Q: What is the target?

A: It is a protein from Urechidicola croceus that contains a co-chaperone DjlA N-terminal domain; the sequence used here may be just one domain of it.

Q: Here is the target: MLNTLTLDINFYQALGSLYYAIASCDSKVRKEEYNQLKKIIAQNWLQIDTDKDTENYSAFIIEHTFSLLNNSKENADTCFNDFLIFKQKNPDLFTTEVNQIIWKTSNEIAMSIAGKNKSELILLTKLKLSLI

And here is the starting minibinder, 89 residues long: QKFFEIFEKGSKRISELMKKILEKAEKLEDEDDRLLKFYALFQIEDEAKKEKFSEKEKEYVESYLKKLRELAKKFLEKEKEKIEKEKKQ

Co-folded model of the target and the binder:
Amino acid sequence: MLNTLTLDINFYQALGSLYYAIASCDSKVRKEEYNQLKKIIAQNWLQIDTDKDTENYSAFIIEHTFSLLNNSKENADTCFNDFLIFKQKNPDLFTTEVNQIIWKTSNEIAMSIAGKNKSELILLTKLKLSLI
Amino acid sequence: QKFFEIFEKGSKRISELMKKILEKAEKLEDEDDRLLKFYALFQIEDEAKKEKFSEKEKEYVESYLKKLRELAKKFLEKEKEKIEKEKKQ
Repeated sequence: MLNTLTLDINFYQALGSLYYAIASCDSKVRKEEYNQLKKIIAQNWLQIDTDKDTENYSAFIIEHTFSLLNNSKENADTCFNDFLIFKQKNPDLFTTEVNQIIWKTSNEIAMSIAGKNKSELILLTKLKLSLI
Repeated sequence: QKFFEIFEKGSKRISELMKKILEKAEKLEDEDDRLLKFYALFQIEDEAKKEKFSEKEKEYVESYLKKLRELAKKFLEKEKEKIEKEKKQ
């Protein structure tokens, strides 16, 4: 209860926006791709989210946010910028450890969903520049 | 594939490759092409971290990574100015 639950939820919602932007920047995300993405998110964020209440709390919020954005067919660039704005307002949340997980997860999503096309590589580079 | 014999000869060949890519990135006018060169440099960084380099070898690679970060910061500031300009229009 030391940090607000709202801030924790907002952080994972911002990650959902980021991962949606990466996965959807060239084309719509198909169901098979969404299932693969859920595996990638769970595998990378389990270490942060110690299993205190419900399983995979962080992964659930990220996946749910992604699903809402995907169902609404939100613009990828807008969602990427929403992440950058959140990071700008909340820099203390983006520790070295968190940034490493974000970078690793983002590359796995890009590789698995679309095979790292030009648009995704440009977006990944912008992300990396924001995390250093 | 063993295209990177440079990993077997240590950080000098990696640093030479990074230097070439960085010099090309500085000369590029197209922002997207420049970002793709930065992506290549970040991938080389990730691969270099997997190698068991001595501390001296790590310093050699890190000097070019520092230059990359400084150049990248310059272009991030340009992008920030562009976004602010578009908002005023």

Where do they meet?

A: The binder's third and fourth helices lie against a mostly helical site running from the target's Trp103 to Ile132, where hydrophobic side chains mix with lysines. All structures and outcomes here are computed, and none rests on a measured affinity.

Q: What does L28A do, in a binder loop?

A: The design is predicted to bind much more tightly and becomes the working design. Neither leucine nor alanine keeps steady contact with the target, but the pose shifts. Binder Glu31 replaces Asp33 in a salt bridge to target Lys118, Leu35 trades target Thr125 for Leu121, and Tyr39 gains packing against target Asn107. The benefit appears indirect.

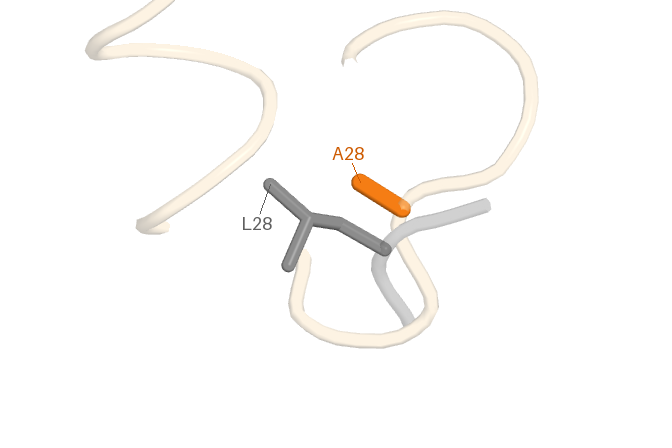
L28A, with the old side chain gray and the new one orange; target residues, blue in these close-ups, are too distant to appear here. Each close-up shows one of several predicted models, with close polar atoms joined by dashes; the description keeps to bonds found in a majority of the models.

Q: What about E45Q with D46E, on helix 3?

A: Predicted binding is far worse, with no reliable pose. Both original acids form salt bridges with target Lys128, and Asp46 also hydrogen-bonds to target Trp103. Removing one charge and lengthening the other side chain may disrupt that arrangement.

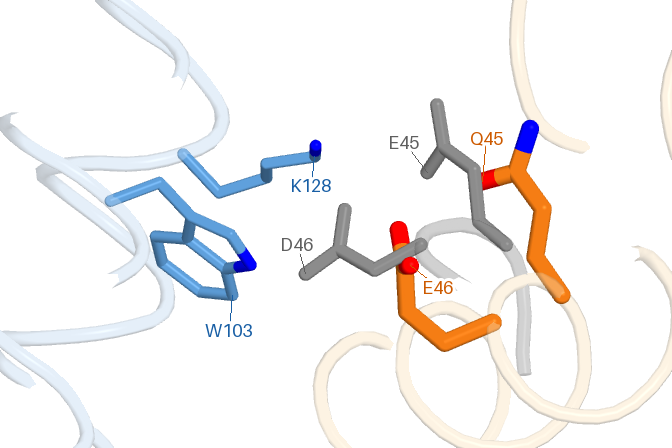
E45Q and D46E beside target Trp103 and Lys128.

Q: How does the combination of Y39Q, K73N and E79K fare?

A: It is predicted to bind much more weakly and cannot be placed with confidence. Binder Tyr39 hydrogen-bonds to target Asn107 and rests against Leu121 and Leu124, a double role glutamine would struggle to fill. On helix 4, Lys73 grazes target Leu129 and Glu79 lies against target Ile122, so those mutations could also contribute.

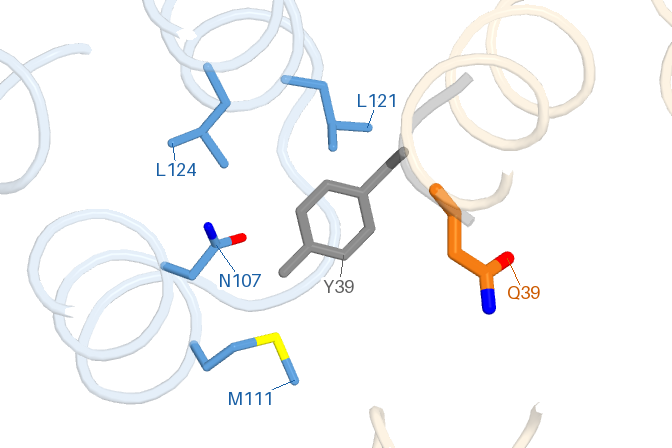
Y39Q overlaid on the earlier pose, with target Asn107, Leu121 and Leu124.

Q: And D32K, Y39M and F42Y, all on helix 3?

A: This design is predicted to bind far worse, and its pose is uncertain. Methionine lacks Tyr39's ring and hydroxyl, while F42Y adds a polar group where phenylalanine meets target Trp103, Thr125 and Lys128. D32K puts a positive charge near target Lys118. Any of these could be responsible.

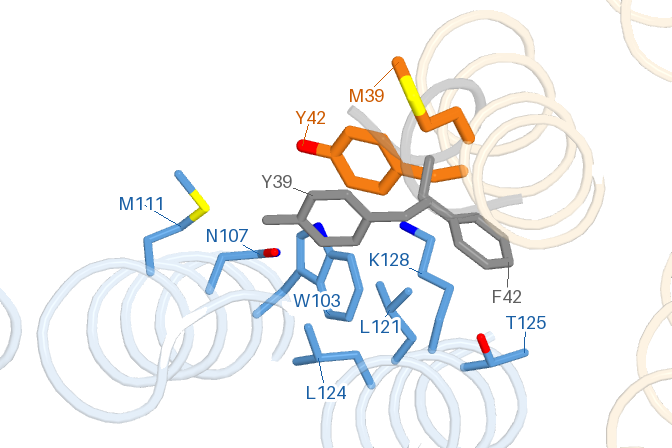
Y39M and F42Y among target Trp103, Asn107, Leu121, Thr125 and Lys128.

Q: What happens with D46Q alone?

A: The binder is predicted to bind far more weakly, with no dependable pose. Glutamine can still hydrogen-bond, but it is longer and neutral. Aspartate's short reach and charge seem to suit its place between target Trp103 and Lys128.

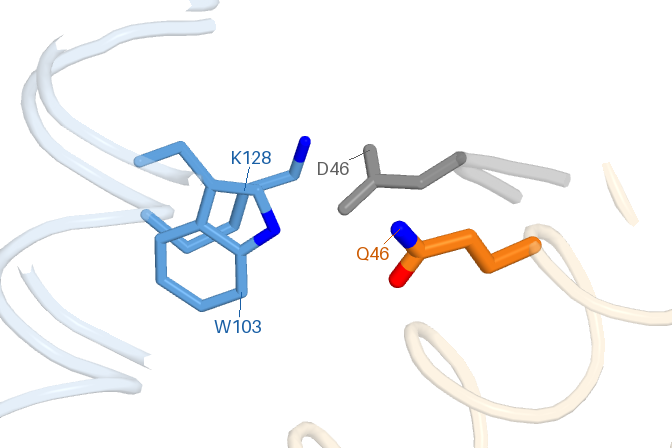
D46Q next to target Trp103 and Lys128.

Q: What about S11K, in a loop, with K73R on helix 4?

A: The pair is predicted to bind better, and both mutations enter the working design. Binder position 11 has no lasting target contact before or after, and Arg73 only brushes target Leu129, as lysine does. The contacts do not explain the gain.

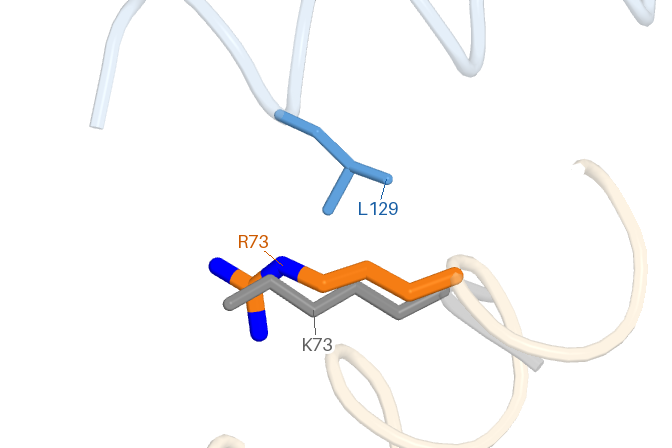
K73R near target Leu129.

Q: How do E31K and D46F fare on helix 3?

A: Predicted binding is much weaker, and no convincing pose emerges. Lysine replaces an acid paired with target Lys118, inviting repulsion. Phenylalanine can supply neither Asp46's hydrogen bond to target Trp103 nor its salt bridge to Lys128.

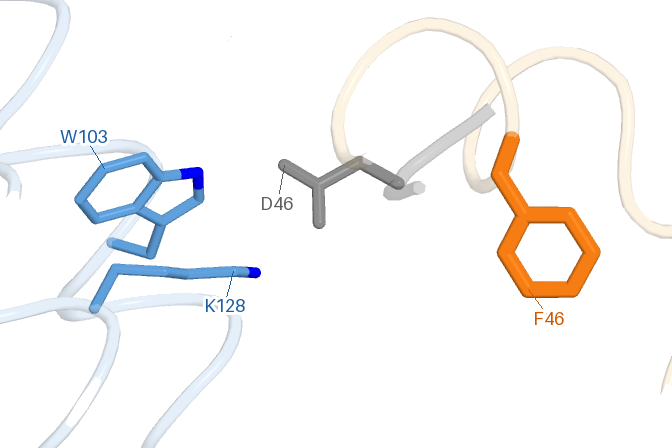
D46F overlaid on the earlier pose, with target Trp103 and Lys128.

Q: And L35I, Y39R and E45W, on the same helix?

A: Together they are predicted to bind much worse, leaving the pose unresolved. Binder Leu35 fits against target Lys118, Leu121 and Ile122, and isoleucine branches differently. Arginine brings positive charge where Tyr39 touches target Lys116 and the leucines, while bulky tryptophan replaces a glutamate at the edge of target Lys128. Their effects cannot be separated.

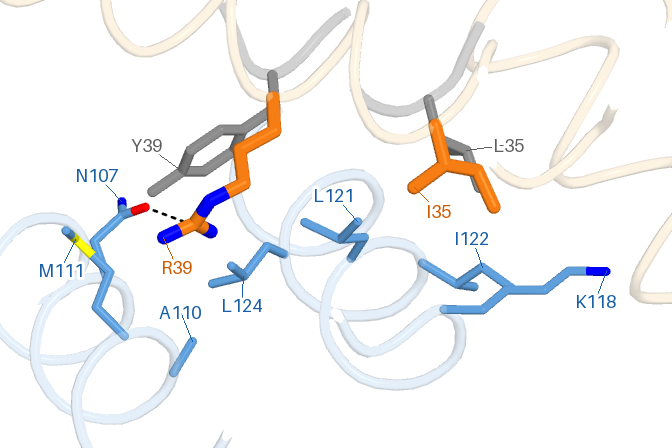
L35I and Y39R with target Asn107, Lys118, Leu121, Ile122 and Leu124.

Q: What does Q43F do, also on helix 3?

A: It is predicted to bind far more weakly. Glutamine hydrogen-bonds to target Asn107, whereas phenylalanine merely leans on it, and binder Tyr39 loses contact with target Lys116. Packing appears to be a poor substitute for a polar partner here.

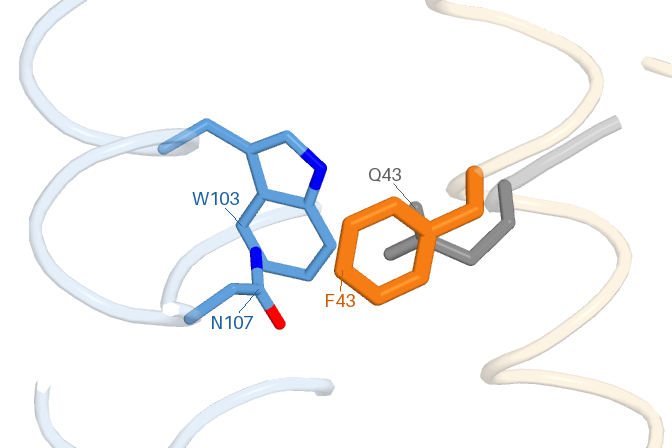
Q43F beside target Trp103 and Asn107.

Q: What about F38I on helix 3, with R69Y and K74Q on helix 4?

A: This design is predicted to bind much more tightly, so the working design takes all three. Only position 69 steadily touches the target: tyrosine, like arginine, lies against Leu129 and Ile132, and its ring may suit those hydrophobic residues better. Binder Asp32 takes over the salt bridge to target Lys118 from Glu31, Phe42 gains contact with target Trp103, and Arg73 settles against target Leu129. Binder Asp46 loses its bridge to target Lys128, and Leu35 leaves target Ile122. No single mutation can be credited.

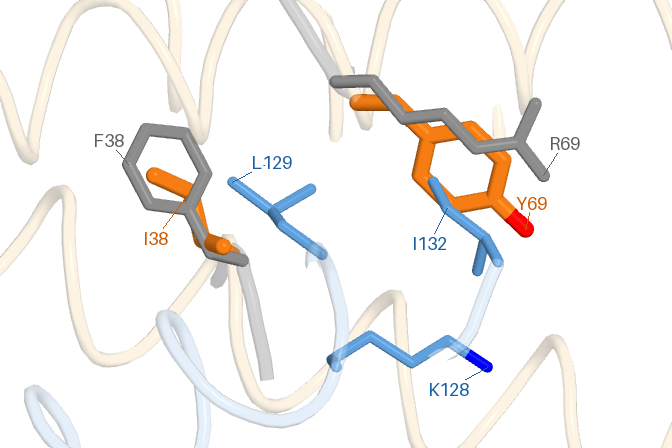
R69Y and F38I, with target Lys128, Leu129 and Ile132.

Q: How does Q43F fare on this background, together with E84A?

A: Predicted binding is far worse. The hydrogen bond to target Asn107 disappears, and phenylalanine finds no steady contact. Binder position 84, on helix 4, is off the interface either way, so Q43F is the likely cause, given its result alone.

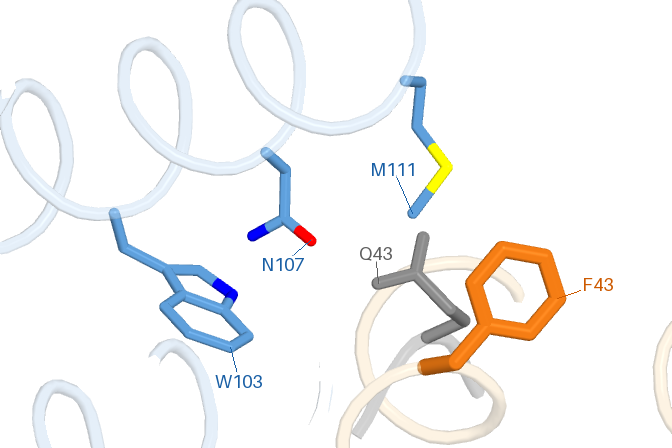
Q43F with target Trp103, Asn107 and Met111.

Q: And E59A with Y69K, both on helix 4?

A: The pair is predicted to bind much more weakly. Position 59 stays clear of the target, but Lys69 gives up tyrosine's contact with target Leu129 and only grazes Ile132. The pose shifts: binder Asp32 loses its salt bridge, and Leu35 moves from target Lys118 and Leu121 to Thr125. The ring may help hold the helices in place.

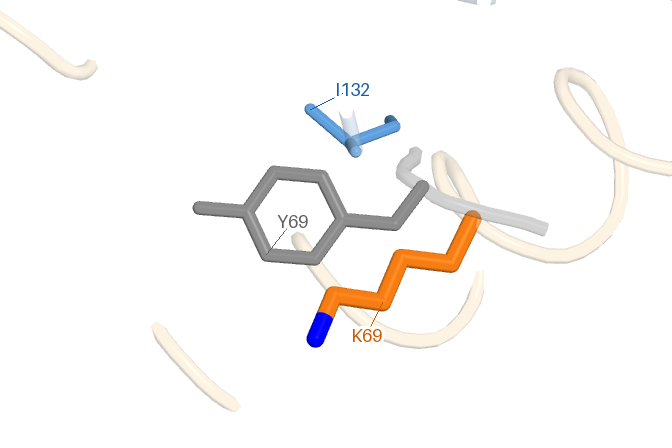
Y69K near target Ile132, with the old binder overlaid on the new pose.

Q: What about L36Q on helix 3, with F53L in a loop?

A: The design is predicted to bind about as well, and the working design stays as it is. Leucine's packing against target Leu121 gives way to glutamine's faint contact with Lys116 and Leu121. Binder position 53 has no steady contact in either form.

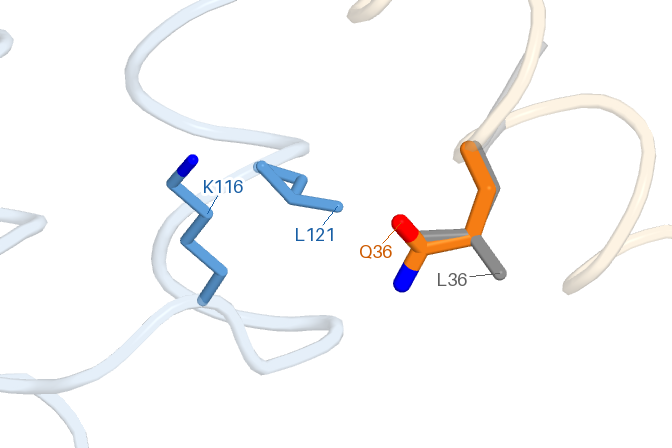
L36Q beside target Lys116 and Leu121.

Q: What do D46N and E79D do?

A: They are predicted to bind far worse. Asparagine is close to aspartate in size, yet loses the hydrogen bond to target Trp103. The shorter Asp79 loses glutamate's salt bridge to target Lys118 and its packing against Ile122. Charge may matter at the first position and reach at the second.

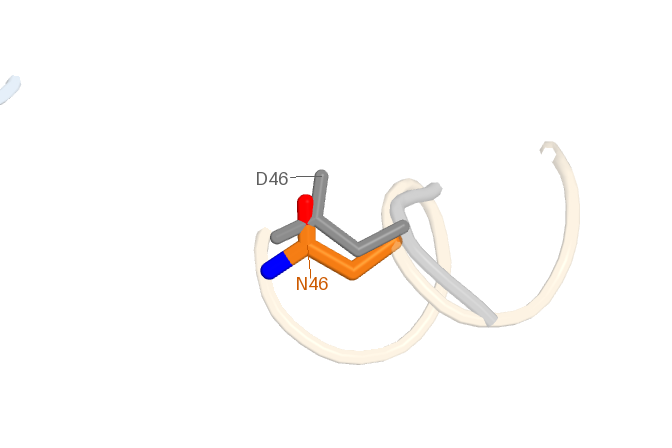
D46N, with the old binder overlaid on the new pose and no target residue near enough to draw.

Q: And L36Q by itself?

A: Predicted binding is essentially unchanged, and the mutation is not kept. Glutamine again only skims target Lys116 and Leu121, suggesting that leucine's packing here contributes little.

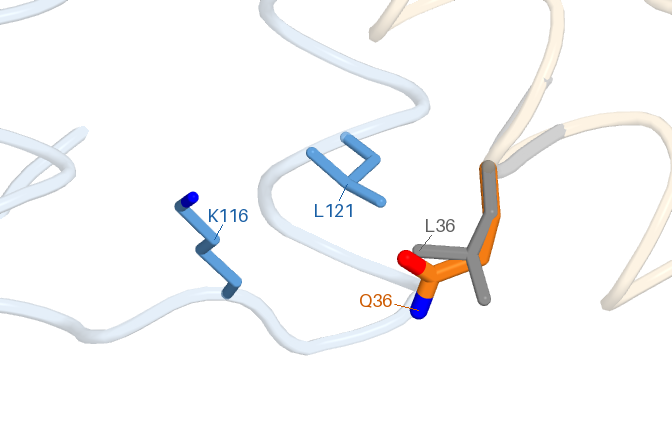
L36Q alone, with target Lys116 and Leu121.

Q: How do Y39T and Y69V fare?

A: This design is predicted to bind much more weakly. Threonine keeps contact with target Leu121 but loses Asn107, Lys116 and Leu124, while valine keeps target Leu129 but loses Ile132. Binder Asp46 regains its bridge to target Lys128, and Phe42 leaves target Thr125. Both replacements seem too small to cover what the tyrosines do.

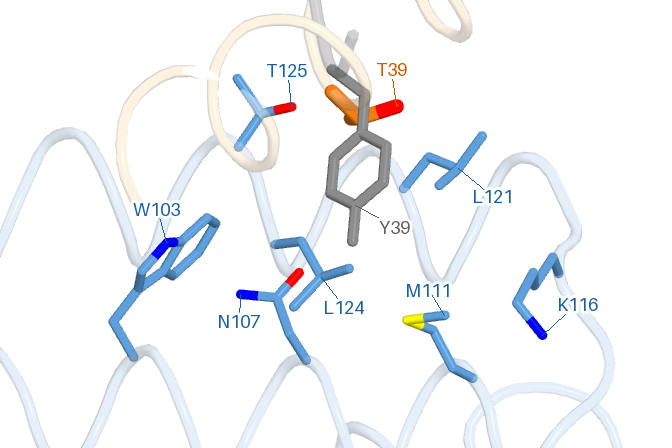
Y39T with target Asn107, Lys116, Leu121 and Leu124.

Q: What about F4A on helix 1, I14L on helix 2, and Y69K?

A: Predicted binding is much worse. Lys69 still touches target Leu129 and Ile132, but binder Phe42 loses target Trp103 and Thr125. Positions 4 and 14 make no steady target contact, though they could affect the binder's fold, so the cause remains uncertain.

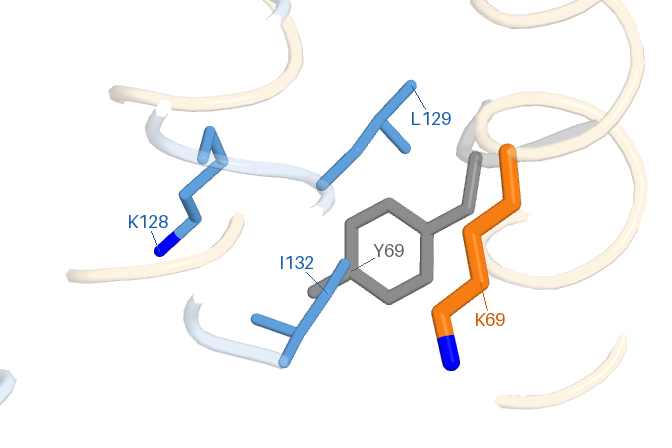
Y69K with target Lys128, Leu129 and Ile132.

Q: Which design is best overall?

A: The one carrying S11K, L28A, F38I, R69Y, K73R and K74Q. It is predicted to bind far more tightly than the start, with a confidently modelled interface.

Its sequence is: QKFFEIFEKGKKRISELMKKILEKAEKAEDEDDRLLKIYALFQIEDEAKKEKFSEKEKEYVESYLKKLYELARQFLEKEKEKIEKEKKQ

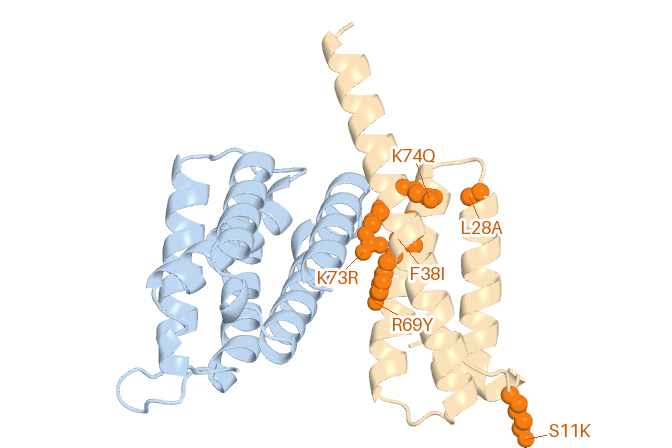
The final complex, with the target pale blue, the binder pale orange and the mutated side chains as orange spheres.

Q: What does this target want from a binder?

A: The predictions favor hydrophobic packing flanked by well-placed polar groups. On binder helix 3, Tyr39 covers target Leu121 and Leu124 and hydrogen-bonds to Asn107, Leu35 rests on target Lys118 and Leu121, and Phe42 meets target Trp103, Thr125 and Lys128. On helix 4, Tyr69, Ala72 and Arg73 surround target Leu129, with Leu76 against target Thr125 and Lys126. Both tyrosines look worth keeping, although neither is mutated alone.

The clearest single-mutation evidence favors binder Gln43 for target Asn107, Asp46 for target Trp103, and alanine over leucine at loop position 28. Acids suit the target's lysines, with binder Asp32 and Glu79 facing Lys118 and Glu45 facing Lys128, while binder position 36 tolerates glutamine. The predictions disfavor phenylalanine at 43, replacing Asp46 even with close relatives, and designs that swap out either tyrosine or turn the acids near target Lys118 into lysines.